A tryptophan on a loop is the most distinctive residue of this site, and around it lie strands bearing aromatic and acidic side chains. The target is a DUF6461 domain-containing protein from Agromyces, possibly just one domain of it.

Target sequence: MSGPRVNVHALLEAFGPEAGALPDCYAEGSAASDWPLLVDAFRQTGWVVRWNSDGSPVLAETAASRLADGDSIRVHPTSSVQVNFFDWGEVAFDFDLRELTDQSAADAVCDVITLVGTALGRDVRAFGEGDTNNAALCFSVTDQRIGLRPSTAG

Starting design, an 85-residue minibinder: SEKTKEEYRREAQEYLNKGFLILGGVPVPSERYEEFLESLLEELKKAKTKEELKEAHQKAKQAYKILKNKYPEVNSWVEDLEKKQ

All structures and outcomes here are computed, not measured, with each mutation's effect inferred from how a prediction model scores the interface. The binder's second and third helices meet the target around that tryptophan, Trp88. Mutations are always in the binder, and each variant is built on and compared with the baseline, the best design so far.

What does K70L do, given that Lys70, on the binder's third helix, touches the target's Leu22 and forms salt bridges with Asp24 and Asp94?

Result: A large predicted loss, with no reliable placement of the binder. Leucine could suit the neighbouring leucine, but it probably leaves the acids without a compensating charge.

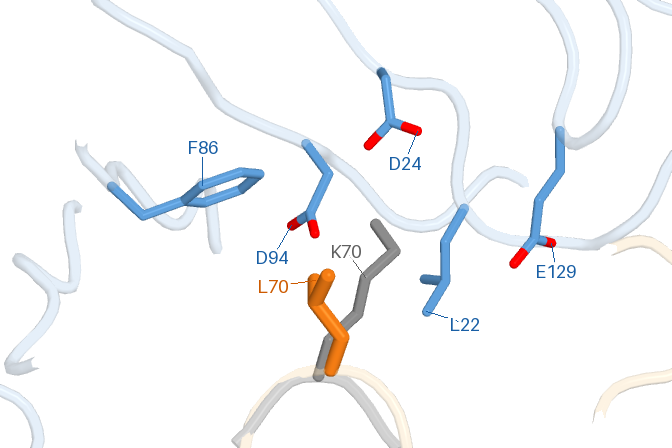
K70L overlaid on the baseline pose near target Leu22, Asp24 and Asp94, with the old side chain gray, the new one orange and target residues blue. These views use one predicted model apiece and draw its polar contacts as dashes; some don't hold up in repeat predictions, and the text doesn't count them.

Arg32, on the binder's second helix, lies against the target's Tyr26, Phe127 and Thr132. What happens with R32N?

Result: The modelled interface deteriorates sharply, and the binding mode becomes uncertain. Asparagine is likely too short to reach the aromatic rings, which suit arginine's long chain and flat, charged tip.

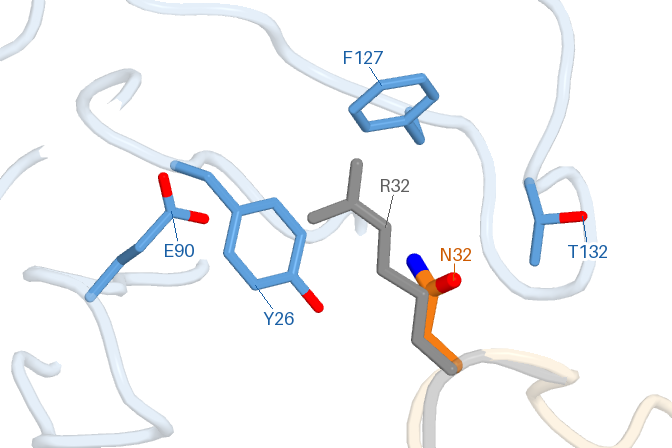
R32N overlaid on the baseline pose near target Tyr26, Phe127 and Thr132.

Binder Tyr33 hydrogen-bonds to the target's Asp24 and, like binder Ala63, rests on Trp88. How do Y33H and A63L fare together?

Result: The pair is expected to hurt. Both new side chains still meet Trp88, and binder Tyr71 picks up the target's Leu22, but the bond from position 33 to Asp24 disappears. That loss or crowding by leucine could be responsible.

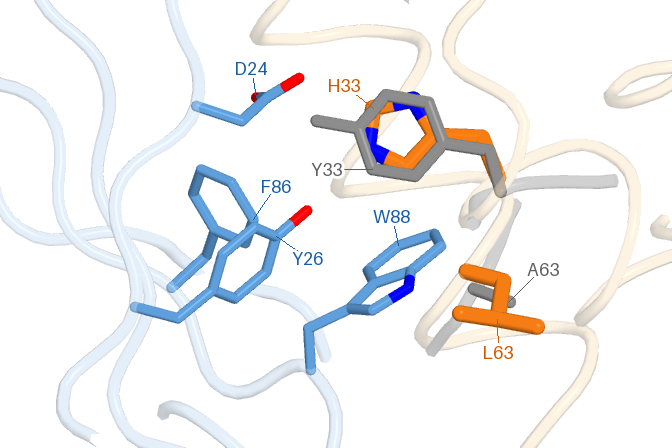
Y33H and A63L beside target Asp24 and Trp88.

What about Y71H, where the binder's loop residue Tyr71 hydrogen-bonds to the target's Glu129?

Result: It is predicted to weaken binding greatly, and no dependable pose emerges. Histidine can donate a hydrogen bond too, but may lack the reach of tyrosine's hydroxyl.

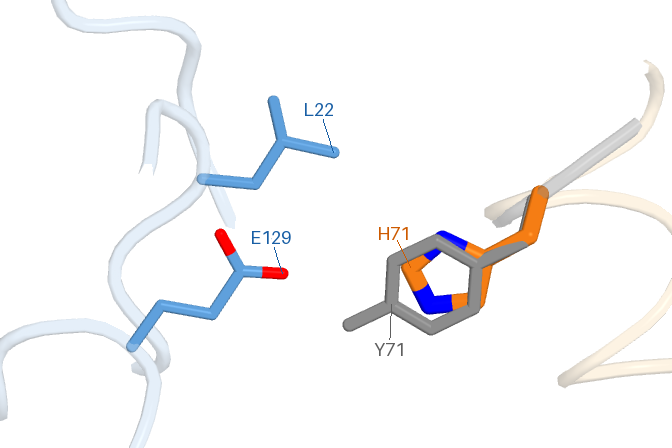
Y71H overlaid on the baseline pose near target Leu22 and Glu129.

Binder Leu67 touches the target's Trp88, while Lys70 pairs with Asp24 and Asp94. What follows from L67I with K70V?

Result: This variant is far inferior by the score and has no settled position on the target. Removing the lysine's charge could be enough, so little can be said about isoleucine at 67.

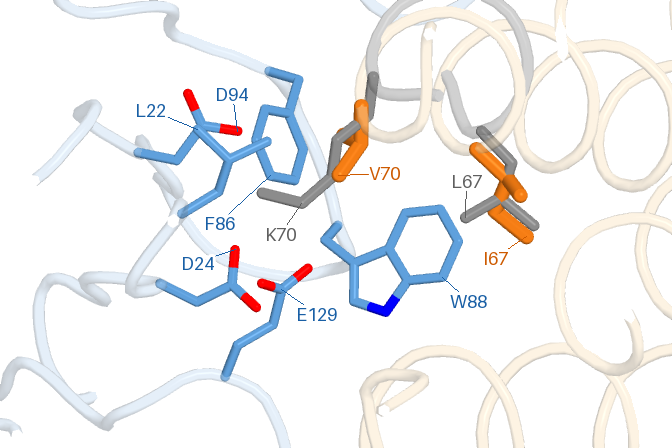
L67I and K70V overlaid on the baseline pose near target Asp24, Trp88 and Asp94.

How does Y33R alone affect the spot where binder Tyr33 meets the target's Asp24 and Trp88?

Result: A predicted loss. Arg33 keeps the Trp88 contact and forms a salt bridge with Asp24, but binder Lys70 lets go of both Asp24 and Leu22. The positive side chains seem to compete for the same acid, which neutral tyrosine can share.

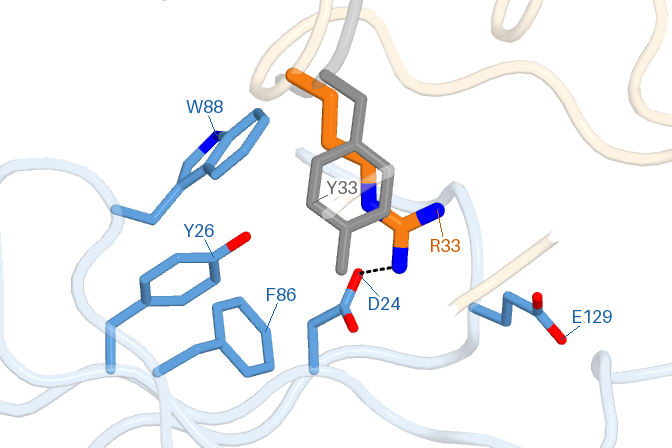
Y33R among target Asp24, Tyr26, Phe86 and Trp88.

Binder Tyr33 and Lys70 both engage the target's Asp24. What comes of combining Y33D and K70I?

Result: The combination is expected to hurt badly, and the binder cannot be placed with confidence. Adding a negative charge near Asp24 while removing a positive one is plausibly repulsive, though the two effects cannot be separated.

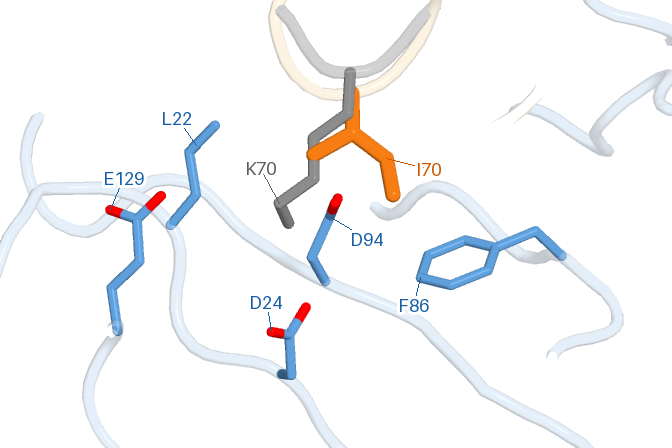
K70I overlaid on the baseline pose near target Leu22, Asp24 and Asp94.

Pro29, in a binder loop, only grazes the target's Gly130, and Ala56, on the third helix, has no consistent target contact. What do P29S and A56V do?

Result: The modelled interface improves, and both mutations enter the baseline. Ser29 makes a backbone-to-backbone hydrogen bond with Gly130, while Val56 stays out of contact. Replacing proline supplies an amide hydrogen and frees the backbone, which may explain the gain, but neither mutation is tested alone.

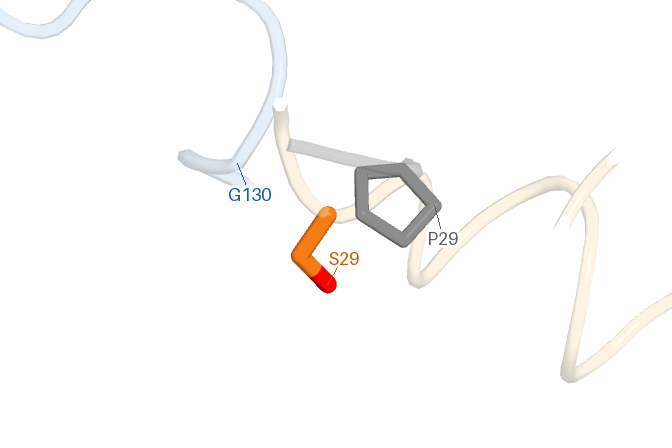
P29S beside target Gly130.

The binder's loop residue Val28 lies against the target's Gly20 and Glu129, and Arg32 against Tyr26, Phe127 and Thr132. How do V28P and R32E fare?

Result: Predicted binding falls steeply, with no trustworthy pose. Glutamate reverses the charge facing an acidic site, and proline may distort the loop; either could be the cause.

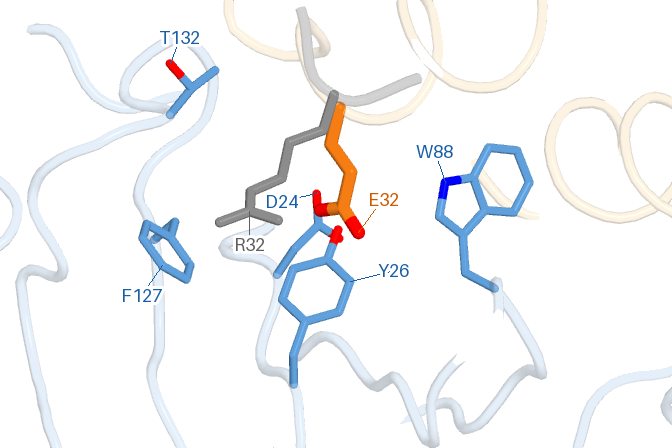
R32E overlaid on the baseline pose near target Tyr26, Phe127 and Thr132.

What if R32M and K70Y replace the binder's arginine at the target's Tyr26 and Phe127 and its lysine at Asp24 and Asp94?

Result: A heavy predicted loss, leaving the arrangement of the complex unresolved. Both replacements offer packing surface, but neither carries the positive charge that this site seems to prefer.

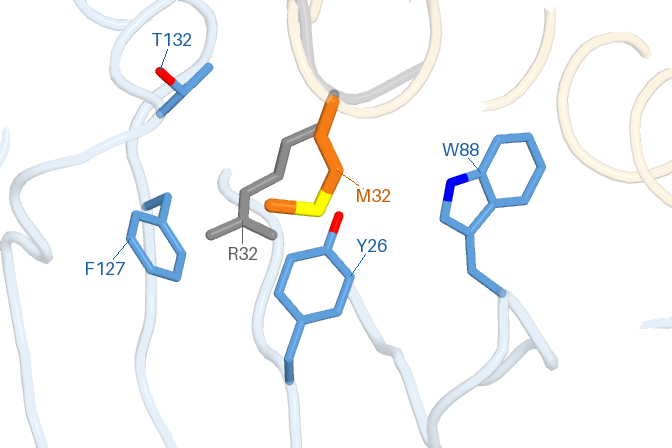
R32M overlaid on the baseline pose near target Tyr26, Phe127 and Thr132.

Binder Arg32 rests on the target's Tyr26, Phe127 and Thr132, and Tyr33 on Asp24 and Trp88. What is the effect of R32I with Y33H?

Result: The variant scores far below the baseline and gives no convincing pose. Both side chains become shorter, which may keep the second helix from reaching its partners.

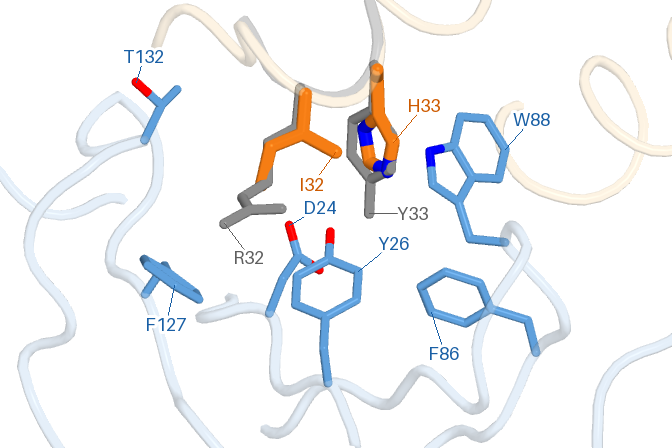
R32I and Y33H overlaid on the baseline pose near target Asp24, Tyr26, Trp88 and Phe127.

What do R32Y and I66K do, when binder Arg32 touches the target's Tyr26, Phe127 and Thr132, and Ile66 sits against Phe86 and Trp88?

Result: The modelled interface deteriorates, and the binder shifts to a different pose. Tyr32 now touches the target's Pro17. Lys66 packs against Leu22, Phe86, Trp88 and Asp94, bonds to the Leu22 backbone, and forms salt bridges with Asp24 and Glu129. It appears to take over much of Lys70's role, yet these contacts do not make up for leaving the original arrangement.

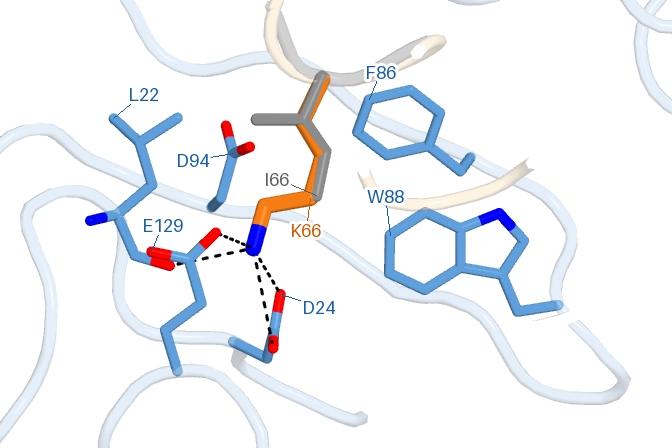
I66K near target Leu22, Asp24, Phe86, Trp88 and Glu129, with the old binder laid onto the new pose.

And K70V by itself, at the binder lysine that meets the target's Leu22, Asp24 and Asp94?

Result: It is expected to hurt severely, with no reliable docking. Valine thus needs no accompanying L67I to cause a loss, and as with leucine, the missing charge and reach are the likely reasons.

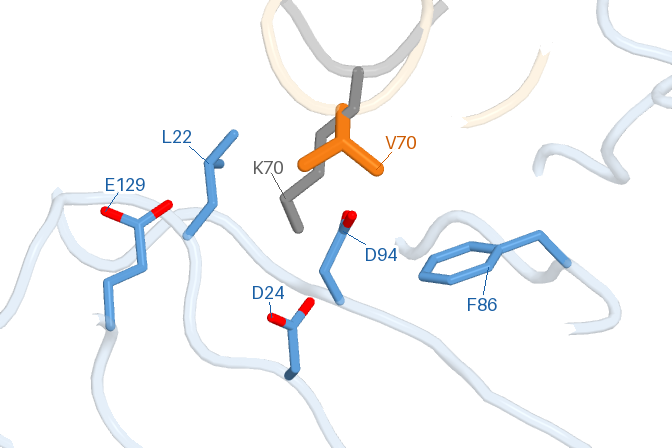
K70V overlaid on the baseline pose near target Leu22, Asp24 and Asp94.

Binder Arg32 lies on the target's Tyr26 and Phe127, and Tyr71 bonds to Glu129. How do R32Q and Y71Q compare?

Result: They are much inferior by the score, and the pose is undetermined. Glutamine remains polar but offers neither arginine's charge nor tyrosine's ring and length, so either mutation may be costly.

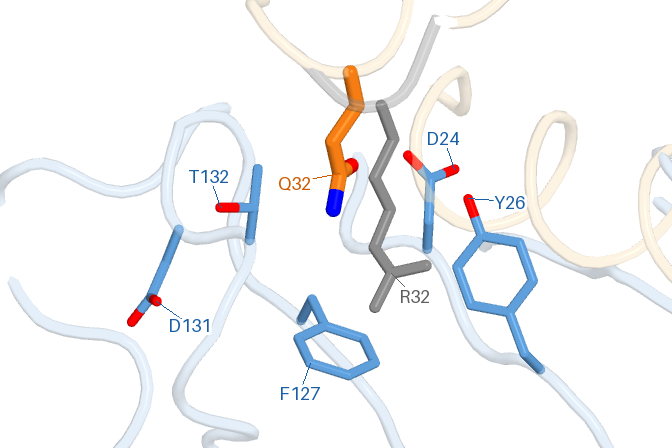
R32Q overlaid on the baseline pose near target Tyr26, Phe127 and Thr132.

Glu31, on the binder's second helix, touches the target's Thr132. What does the charge reversal E31K do?

Result: The predicted interface is essentially unchanged, and the baseline keeps glutamate. Lys31 touches Thr132 as well, suggesting that this contact depends little on charge.

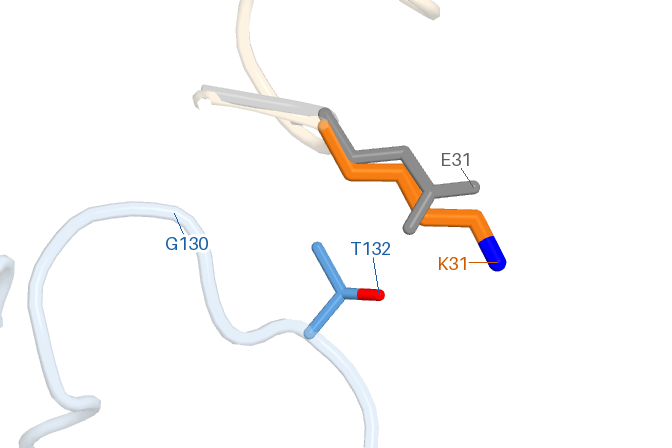
E31K beside target Gly130 and Thr132.

Phe36, further along the same binder helix, packs against the target's Trp88. What happens with F36K?

Result: It is predicted to strengthen binding and joins the baseline. Lys36 still lies on Trp88, while binder Arg32 gains a backbone hydrogen bond with that tryptophan and leaves Thr132. Lysine's flexible chain may let the helix settle better against the loop, and its charge may suit the acidic surroundings.

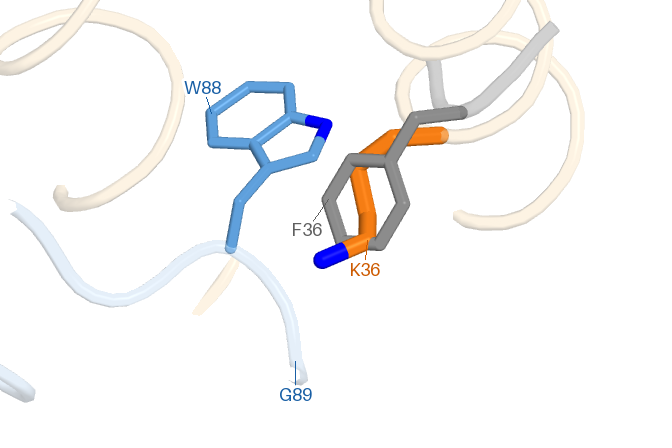
F36K beside target Trp88 and Gly89.

Binder Tyr33 now bonds to the target's Asp24 and rests on Phe86 and Trp88, while Tyr71 bonds to Glu129. What do Y33H and Y71I bring?

Result: A large predicted loss. His33 holds Asp24 and Trp88 but not Phe86, and Ile71 makes no lasting contact. Elsewhere, binder Lys36 gains a bond to the Trp88 backbone and Lys65 packs on the target's Asp69, but the Glu31–Thr132, Arg32–Trp88 and Lys70–Leu22 binder–target contacts lose a bond or their packing. Losing the link to Glu129 is a plausible contributor, given Y71H.

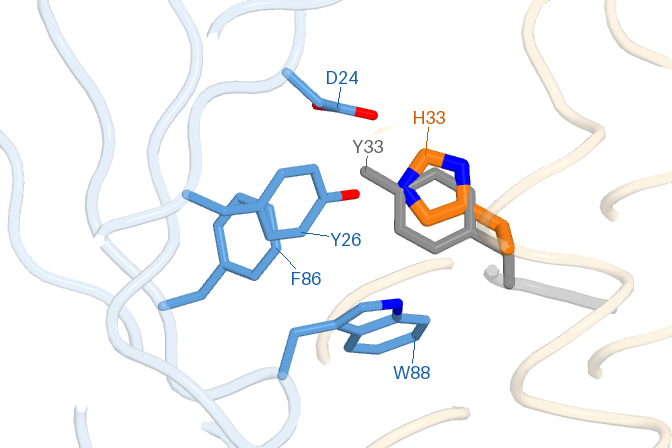
Y33H among target Asp24, Tyr26, Phe86 and Trp88.

Asn69, on the binder's third helix, hydrogen-bonds to the target's Asn52. What is the effect of N69R?

Result: The variant is superior by the score and becomes the baseline. Arg69 packs against Asn52 and Asn84 and forms a salt bridge with Asp94. Its length probably lets it add charge to the acidic patch while leaving binder Lys70 in place.

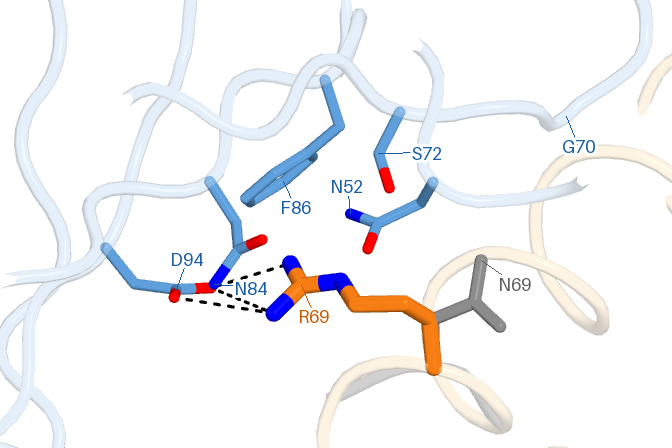
N69R near target Asn52, Asn84 and Asp94.

With Arg69 present, what does K36F do to the binder lysine lying on the target's Trp88?

Result: The modelled interface deteriorates greatly, so lysine stays. Phe36 still touches Trp88, and binder Tyr33 loses its packing against Asp24. So small a change in contacts does not explain the size of the loss, but the direction agrees with the earlier swap.

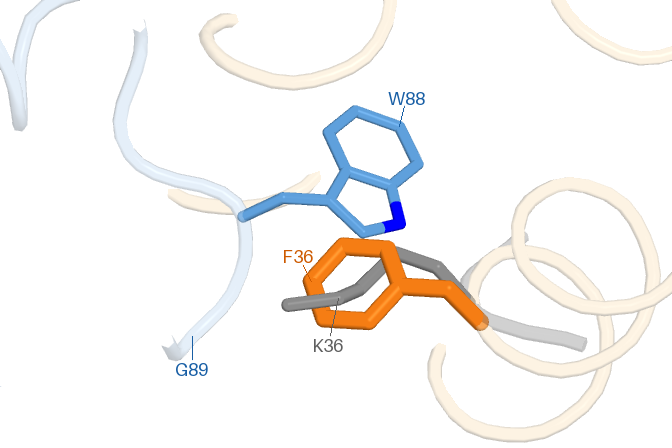
K36F beside target Trp88 and Gly89.

The best design overall carries P29S, A56V, F36K and N69R. Its interface is confidently predicted and far superior to the start by the score.

Final sequence: SEKTKEEYRREAQEYLNKGFLILGGVPVSSERYEEKLESLLEELKKAKTKEELKEVHQKAKQAYKILKRKYPEVNSWVEDLEKKQ

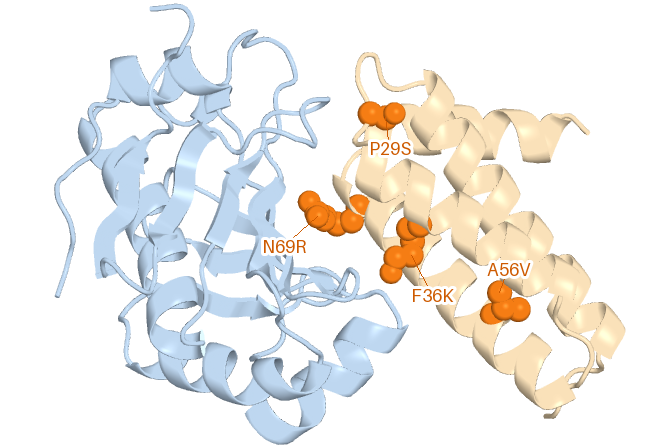
The final complex, with the target pale blue, the binder pale orange and the side chains that differ from the start as orange spheres.

What does this target want from a binder? The predictions favor long, positive side chains at its acidic strands: Lys70 for the target's Asp24 and Asp94, and Arg69 for Asp94. They also favor Arg32, which in the final model lies on the target's Tyr26 and pairs with Glu90. Tyrosines suit positions 33 and 71, reaching Asp24 and Glu129 with hydrogen bonds.

Around the target's Trp88, the favored arrangement has binder Tyr33, Ala63 and Ile66, with lysine rather than phenylalanine at 36. Binder Gln58, Gln62 and Lys65 add hydrogen bonds to the target's Ala68, Asp69 and Asp87, though their importance is untested. Ser29 and Val56 are supported only as a pair, and position 31 accepts either glutamate or lysine.

The predictions argue against uncharged residues at 70, replacing Arg32, shortening either tyrosine, or putting an arginine at 33, where it appears to compete with Lys70. On this acidic surface, added positive charge is expected to help where it complements the existing contacts without displacing them.